The surface that this antibody covers is the exposed side of a helix, together with the loop leading into it, part of a second helix and a stretch near the end of the chain. It mixes aromatic and aliphatic side chains with charges of both signs. The target is an acylphosphatase from a Spirochaetota bacterium, possibly a single domain of the full protein, and the binder is an antibody Fv. All structures and effects on binding described here come from computational prediction, not from laboratory measurement.

Target sequence: MPGVRKHLIIRGRVQGVFYRVSFQERAFALDVTGWVKNNYEGSVEAVIEGSEGSIDKLIKWCYHGPRGASVTDVEVKSEEHTGSFNTLSIKHGGW

Starting design: VH: EVKLQESGPSLVKPSQTLSLTCSVTGDPIYDLVISWIRQFPGNRLEYMGFVYDNGQAAYNPSLKSRISITRDTSKNQYYLDLNSVTTEDTAVYYCANYLGLYWGQGTTVTVSS VL: DIELTQSPATLSVTPGNSVSISCRASQSVKSFDGQDALFWYQQKSHESPRLLIKYASRRLSGIPSRFSGSGSGTDFTLSINSVETEDLAVYFCQQYDFPKSTFGGGTKLEIK

In silico complex, binder last:
């Protein structure tokens, strides 16, 4: 079965609460690959690839996040699966 | 392939600050969250803390008053400072990525007068 | 803090025989979605630890099939079927209770 690819924007109090490493841990547990980063405006952005079941589980977790987070919205867009990722990486935000 | 290498002094006197460097090479360097772990004589392992690429860090509460983990993004280097050391801080010090997939070789530090 | 107690502290085995190493947690290591955040490492002499098993039972790529993990909640086992001489090492369990972690005291596997 080909995997699925989703692009996520996660909004709320989601930076400074260790969201990215918690996301990486969850992805590792689910064999989900891709990347996650902090955006300068305060959101967390991710692109993820994996089985449909694993992706659904990870997205469900994203609505809760780690202890200390307060998630107000998870925007999800489907994209064409590429298979280009080996692991779930944390990207530098760039500023 | 990702490679991690610890460096620093092998002997530190009590009450001084232990300062170690983890140098990271290979792809993808920019994606690592680096942890420090130490191994005491007798094999016991202790997780010390980690740092993100942006400098945000989290520490083992037992060390929080004495520890600092930092990064120099331009050098792909991560630093451990442990203040006010005693002989109980004698250990092999490792850096590793957060998930525990890549570990350095470890560097032995003896705290002795 | 979650304490991890490993037993036995030392095992001595003839190659070809099987062994089991126990890791008992002082409280449950289940994450909020029911996964056991329990990991097994192998550390050979003069080497850094190597991750063998993630989430109690899932072997990492490249780890020989003779290694397997089992258990749930507070009681976990690493099994090595048909031990080989290259398996001489100290084995550690680890749990994550974000943002910190603890390790078991280790089990030394000796080859007769």
């Amino acid at each position: 079965m080909p995997g699925v690819r989703k692009h996520l924007i996660i909004r709320g109090r989601v930076q400074g609460v260790f969201y990215r490493v918690s996301f990486q841990e969850r992805a590792f547990a689910l064999d989900v690959t891709g990347w996650v980063k902090n955006n300068y405006e305060g959101s967390v952005e991710a692109v993820i690839e994996g089985s449909e079941g694993s992706i659904d589980k990870l997205i469900k977790w994203c609505y809760h996040g780690p202890r200390g987070a307060s998630v107000t919205d998870v925007e999800v867009k489907s994209e064409e699966h590429t298979g280009s990722f080996n692991t779930l990486s944390i990207k530098h935000g760039g500023w | 392939e990702v490679k991690l290498q610890e460096s620093g002094p092998s002997l530190v006197k009590p009450s001084q600050t232990l300062s170690l460097t983890c140098s990271v090479t290979g792809d993808p360097i920019y994606d690592l969250v680096i942890s420090w772990i130490r191994q005491f004589p007798g094999n016991r392992l202790e997780y010390m803390g980690f740092v993100y690429d942006n400098g945000q860090a989290a520490y083992n509460p037992s060390l929080k008053s004495r520890i600092s983990i930092t990064r120099d993004t331009s050098k792909n280097q991560y630093y451990l400072d442990l203040n006010s050391v005693t002989t109980e801080d004698t250990a092999v010090y490792y850096c590793a990525n957060y998930l525990g997939l890549y570990w350095g070789q470890g560097t032995t530090v003896t705290v002795s007068s | 803090d979650i304490e991890l107690t490993q037993s036995p502290a030392t095992l001595s085995v003839t190659p070809g025989n099987s062994v089991s190493i126990s890791c008992r947690a002082s409280q449950s290591v289940k994450s909020f979605d029911g996964q056991d955040a329990l990991f097994w490492y192998q550390q050979k002499s003069h080497e850094s630890p190597r991750l063998l098993i993630k989430y109690a039972s899932r072997r990492l790529s490249g780890i020989p099939s003779r290694f397997s993990g089992s258990g749930s909640g507070t009681d976990f086992t690493l099994s090595i079927n048909s031990v080989e001489t290259e398996d001489l090492a100290v084995y550690f369990c680890q749990q994550y209770d974000f943002p910190k972690s603890t390790f078991g005291g280790g089990t030394k596997l000796e080859i007769k």

Residues are numbered sequentially along each chain, without an antibody numbering scheme. In the starting model, heavy-chain CDR-H2 covers target Phe18, Arg20 and Val21, while CDR-H3 lies along the helix from target Val21 to Phe28. The light chain meets target Arg26, Phe28, Ala29 and Asp31. Each candidate is compared with the parent sequence, meaning the best design up to that point.

We begin with light-chain Ser31→Asp, in CDR-L1, where the serine has no stable contact with the target. This candidate is predicted to bind far worse and is discarded. The aspartate finds no lasting partner either, although target Arg26 is nearby, and light-chain Phe98 loses its packing on target Phe18. The contacts do not explain so large a drop, but they show that placing an acid near an arginine does not guarantee a salt bridge.

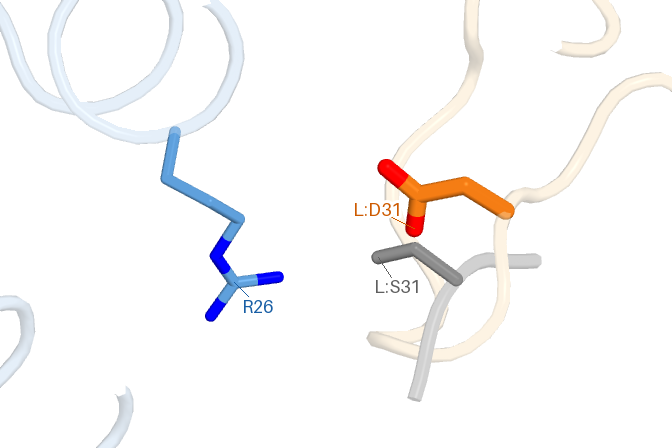
Light-chain Ser31→Asp near target Arg26, with the old side chain in gray, the new one in orange and the target in blue. Each close-up shows one of several predicted models, with close polar atoms joined by dashes; the text counts only contacts that most of the models share.

The next candidate combines heavy-chain Tyr30→Glu/Tyr52→Arg/Asn54→Ser with light-chain Phe32→Tyr. Heavy-chain Tyr52 packs on target Phe18, Arg20 and Val21 and hydrogen-bonds to the Val21 backbone. Heavy-chain Tyr30 grazes target Ile90 and His92, heavy-chain Asn54 grazes target Arg20 and Asn38, and light-chain Phe32 rests on target Arg26 and Trp61. The combination underperforms badly in silico, so the parent sequence stays. The model cannot place this binder with confidence, which leaves no new contacts to read. Repulsion between the introduced arginine and target Arg20 is plausible, but no single edit can be blamed.

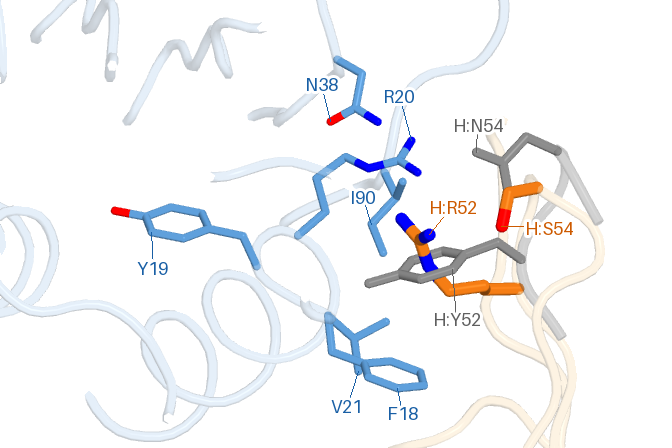
Heavy-chain Tyr52→Arg/Asn54→Ser, with target Phe18, Arg20, Val21 and Asn38 among the residues drawn.

Heavy-chain Leu99→Ile alters a CDR-H3 residue that lies against target Gln24 and Phe28. The predicted effect is negative, and leucine is kept. Isoleucine touches the same residues, so the difference may be one of shape: it branches closer to the backbone and could fit less comfortably against the helix.

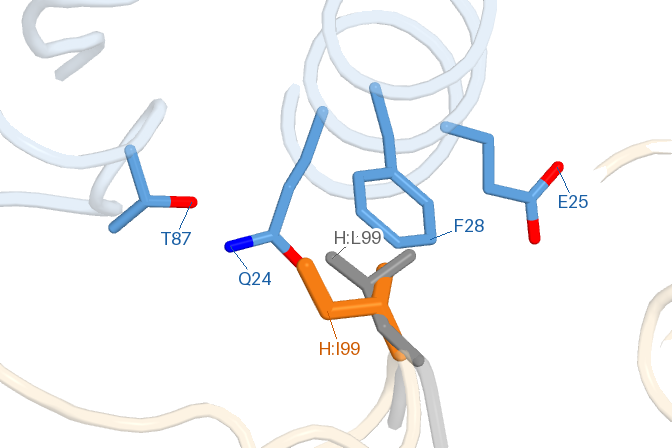
Heavy-chain Leu99→Ile beside target Gln24, Glu25 and Phe28.

Now consider heavy-chain Tyr52→Asp alone, which removes the ring lying on target Phe18, Arg20 and Val21 along with its hydrogen bond. The candidate is predicted to bind more tightly and becomes the parent sequence. The aspartate packs only on target Phe18, but contacts shift elsewhere. Heavy-chain Asp53 reaches target Ile90, light-chain Gln35 hydrogen-bonds to the backbone of target Ala29, and light-chain Phe32 gains target His64 while leaving Arg26. Heavy-chain Tyr98 loses its hydrogen bond to target Glu25. A smaller residue may let the antibody settle differently, and a negative charge may suit the surroundings of target Arg20, although Asp52 forms no salt bridge with it.

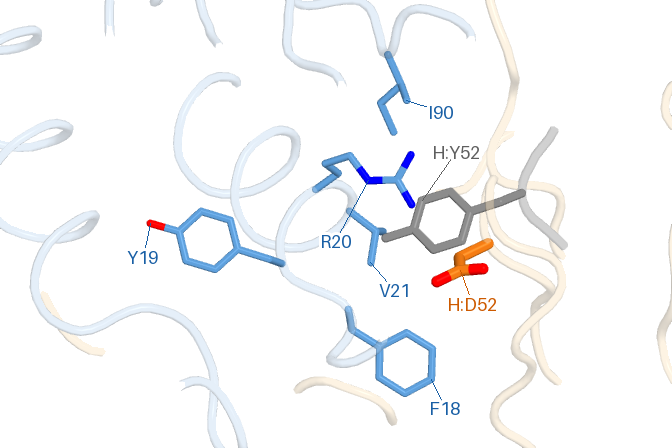
Heavy-chain Tyr52→Asp beside target Phe18, Arg20 and Val21.

In CDR-H1, heavy-chain Pro28→Ser replaces a residue with no persistent target contact. By the score the candidate is level with the parent sequence, and it is not adopted. Serine also stays clear of the target, and light-chain Phe98 slips off target Val21 at no evident cost. The rigidity of proline seems unimportant here.

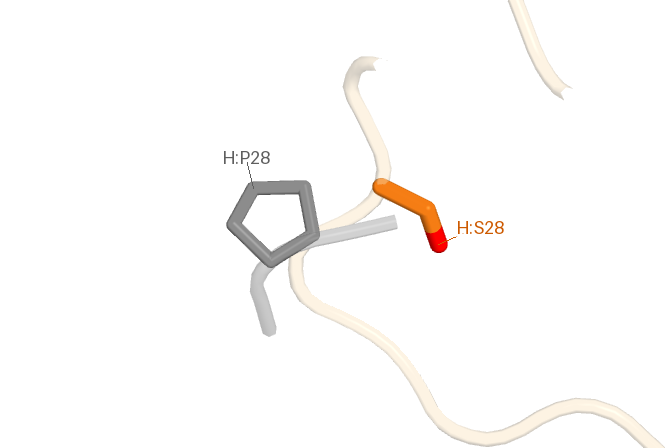
Heavy-chain Pro28→Ser, with the old binder laid onto the new pose and no target residue close enough to draw.

Light-chain Gln35→Phe changes a CDR-L1 residue that packs on target Ala29 and hydrogen-bonds to its backbone. This candidate outperforms the parent sequence in silico and replaces it. The ring lies across target Arg26, Ala29 and Leu30, and light-chain Tyr55 gains packing on target Glu25, while light-chain Phe98 loses target Val21. Alanine, leucine and the aliphatic stem of arginine together offer a nonpolar patch, and covering it is probably worth more than the lost hydrogen bond.

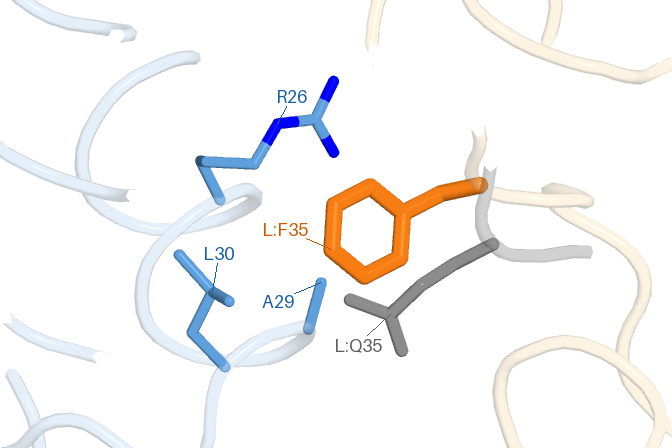
Light-chain Gln35→Phe with target Arg26, Ala29 and Leu30.

Heavy-chain Tyr30→Asn shortens a side chain that by now packs on target Ser89, Ile90 and Lys91. Predicted binding is essentially unchanged, and the parent sequence stands. Asparagine keeps none of these contacts, which suggests that the tyrosine contributes little overall despite lying on the target's strand.

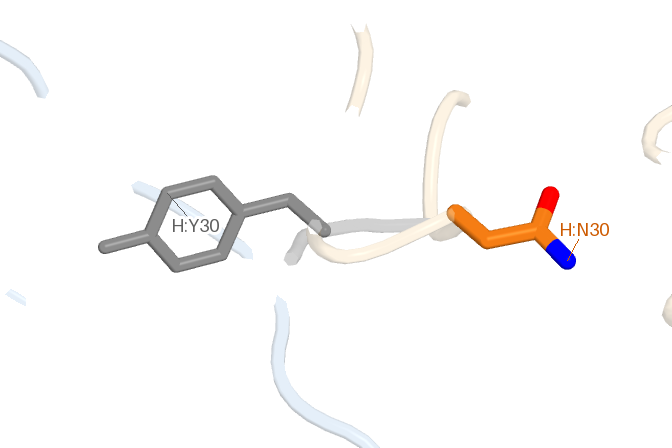
Heavy-chain Tyr30→Asn, with the old binder superposed on the new pose and no target residue within drawing range.

With heavy-chain Tyr98→Asp, the edit falls on a CDR-H3 ring that rests against target Val21. The candidate is predicted to bind more weakly and is set aside. The aspartate gives up that packing and sits close to the like charge of target Glu25. Light-chain Tyr96 takes up packing and a hydrogen bond with this glutamate, while light-chain Tyr55 loses both. Charge repulsion and lost nonpolar contact are the likely costs. Notice that the same substitution has opposite predicted effects near an arginine and near a glutamate.

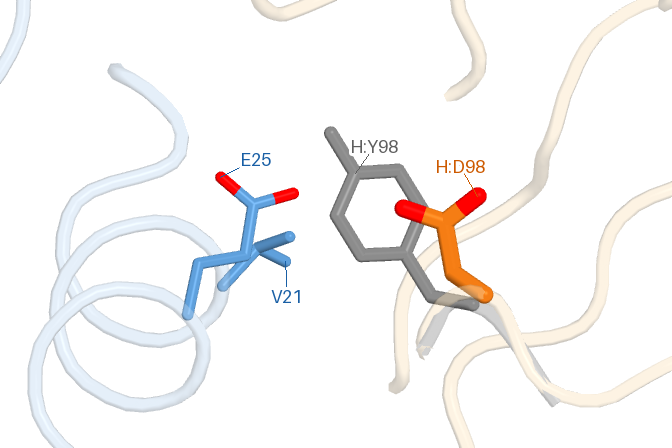
Heavy-chain Tyr98→Asp beside target Val21 and Glu25.

Heavy-chain Ala57→Thr enlarges a CDR-H2 residue that only brushes target Phe18. The predicted effect is neutral, so alanine remains. Threonine makes the same glancing contact, and its extra atoms apparently find nothing useful to do.

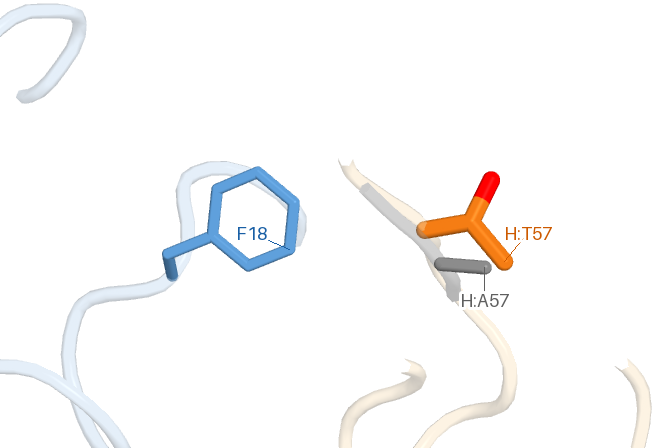
Heavy-chain Ala57→Thr near target Phe18.

Another combination joins heavy-chain Ile29→Asp/Tyr30→Asn to light-chain Ser31→Thr/Tyr96→Leu. Heavy-chain Ile29 and light-chain Tyr96 have no regular target contact, heavy-chain Tyr30 lies on target Ser89, Ile90 and Lys91, and light-chain Ser31 just reaches target Arg26. The candidate is superior by the score, and all four edits enter the parent sequence.

Light-chain Thr31 now packs on target Arg26, light-chain Leu96 grazes target Glu25, and light-chain Phe98 regains target Val21. Neither new heavy-chain residue holds a contact, and heavy-chain Asp31 loses a backbone hydrogen bond to target Ile90. Since Tyr30→Asn is neutral alone, the gain probably involves the other edits, but we cannot divide the credit among them.

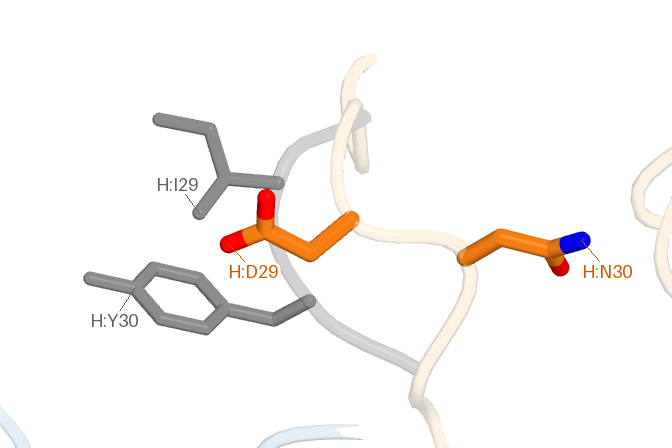
Heavy-chain Ile29→Asp/Tyr30→Asn, with the old binder overlaid on the new pose and no target residue near enough to show.

Heavy-chain Ala58→Leu adds bulk to a CDR-H2 residue already packed on target Phe18. The candidate performs about as well as the parent sequence in silico and is not carried forward. Leucine touches the same ring, while light-chain Tyr55 loses packing on target Glu25. Alanine appears to be enough at this position.

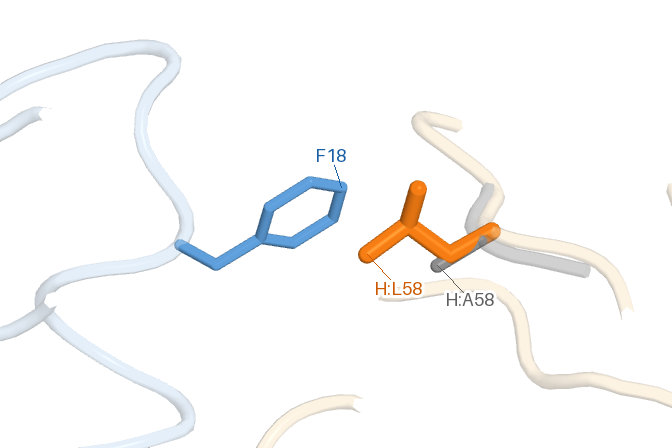
Heavy-chain Ala58→Leu against target Phe18.

Heavy-chain Asp31→Glu lengthens a CDR-H1 acid that leans on target Ile90. The candidate is predicted to bind neither better nor worse, and the parent sequence is retained. Glutamate likewise packs on the isoleucine, and its longer reach brings no new partner.

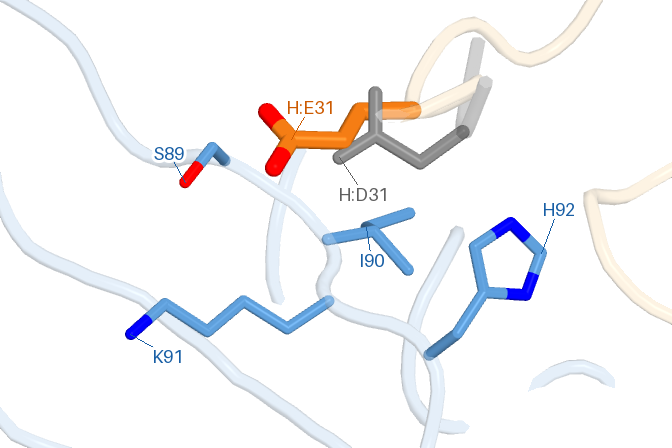
Heavy-chain Asp31→Glu alongside target Ser89, Ile90, Lys91 and His92.

In CDR-L3, light-chain Pro99→Asp changes a residue that does not engage the target. The predicted effect is negligible, and proline stays. Aspartate is also out of contact, which may be why its charge is tolerated. Heavy-chain Phe50 loses its packing on target Val21 without a clear penalty.

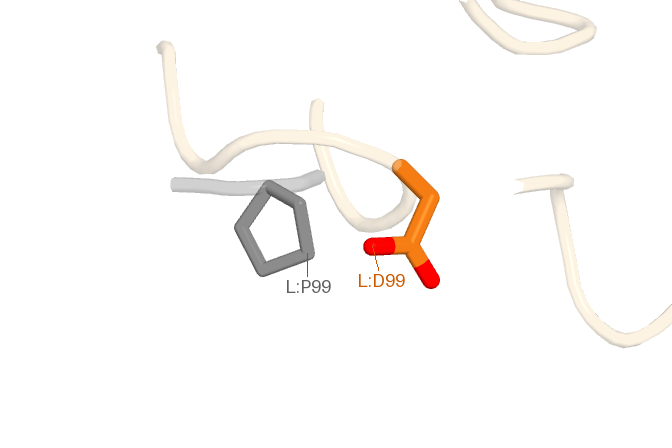
Light-chain Pro99→Asp, with no target residue close enough to appear.

Heavy-chain Asp31→Gly removes the side chain that packs on target Ile90. This candidate is predicted to bind better and takes over as the parent sequence. Glycine only skims target Ile90 and His92, but heavy-chain Asp29 now hydrogen-bonds to target Ser89 and packs on Ser89 and Lys91. The likely explanation is that glycine gives the loop room or flexibility that neither acid provides, letting it settle against the strand. An edit can therefore act through a neighbor introduced earlier.

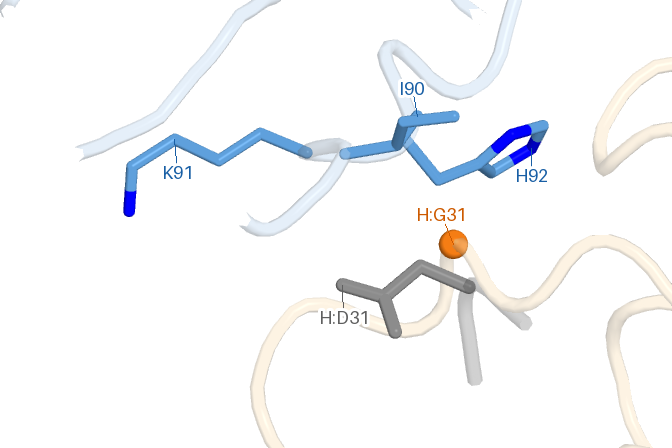
Heavy-chain Asp31→Gly beside target Ile90, Lys91 and His92.

Light-chain Phe98→Leu replaces a CDR-L3 ring that touches target Phe18 and Val21. The two designs are comparable by the score, so phenylalanine is kept. Leucine packs on target Ser22 instead. Heavy-chain Phe50 loses target Val21, and light-chain Tyr55 loses packing and a hydrogen bond to target Glu25. The contacts do not reveal why these losses cost so little.

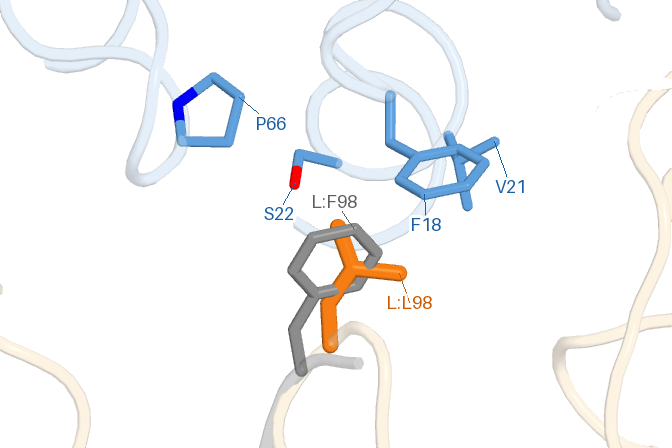
Light-chain Phe98→Leu with target Phe18, Val21 and Ser22.

The best design overall carries heavy-chain Ile29→Asp/Tyr30→Asn/Asp31→Gly/Tyr52→Asp and light-chain Ser31→Thr/Gln35→Phe/Tyr96→Leu. It is predicted to bind far better than the starting design, and its interface is modelled with confidence.

Final design: VH: EVKLQESGPSLVKPSQTLSLTCSVTGDPDNGLVISWIRQFPGNRLEYMGFVDDNGQAAYNPSLKSRISITRDTSKNQYYLDLNSVTTEDTAVYYCANYLGLYWGQGTTVTVSS VL: DIELTQSPATLSVTPGNSVSISCRASQSVKTFDGFDALFWYQQKSHESPRLLIKYASRRLSGIPSRFSGSGSGTDFTLSINSVETEDLAVYFCQQLDFPKSTFGGGTKLEIK

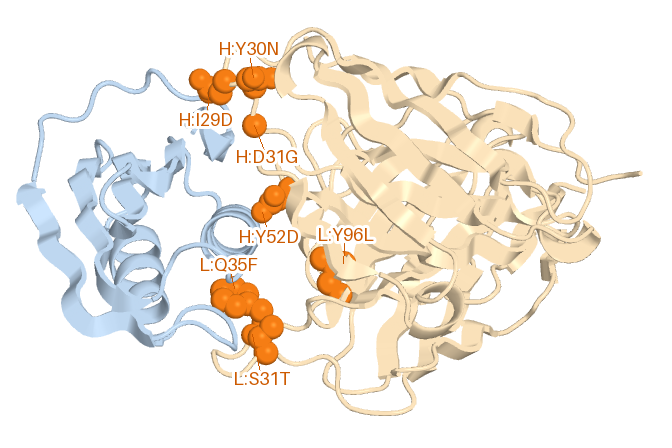
The whole final complex, with the target in pale blue, the binder in pale orange and the side chains that differ from the start as orange spheres.

For this target, the predictions favor nonpolar cover along the helix and the loop before it. Target Phe18 and Val21 are covered by aromatic residues, including heavy-chain Phe50 and Tyr98. Target Phe28 is surrounded by heavy-chain Leu99 and Leu101 and light-chain Leu51, Tyr55 and Leu60. The patch formed by target Arg26, Ala29 and Leu30 prefers phenylalanine to glutamine at light-chain position 35.

Around this core, the final model pairs opposite charges, although most of these pairs are not tested by an edit. Heavy-chain Asp53 meets target Arg20, heavy-chain Asp29 meets target Lys91, light-chain Asp33 meets target Arg26, and light-chain Lys54 and Arg58 meet target Asp31. The predictions also favor small residues at two heavy-chain sites: aspartate at position 52, near target Arg20, and glycine at position 31, beside the target's strand.

The changes to avoid, by the same predictions, are aspartate at heavy-chain position 98 next to target Glu25, isoleucine at heavy-chain position 99, and aspartate at light-chain position 31. Arginine at heavy-chain position 52 is suspect but is never tested alone. Extra bulk at heavy-chain positions 57 and 58 brings no predicted benefit.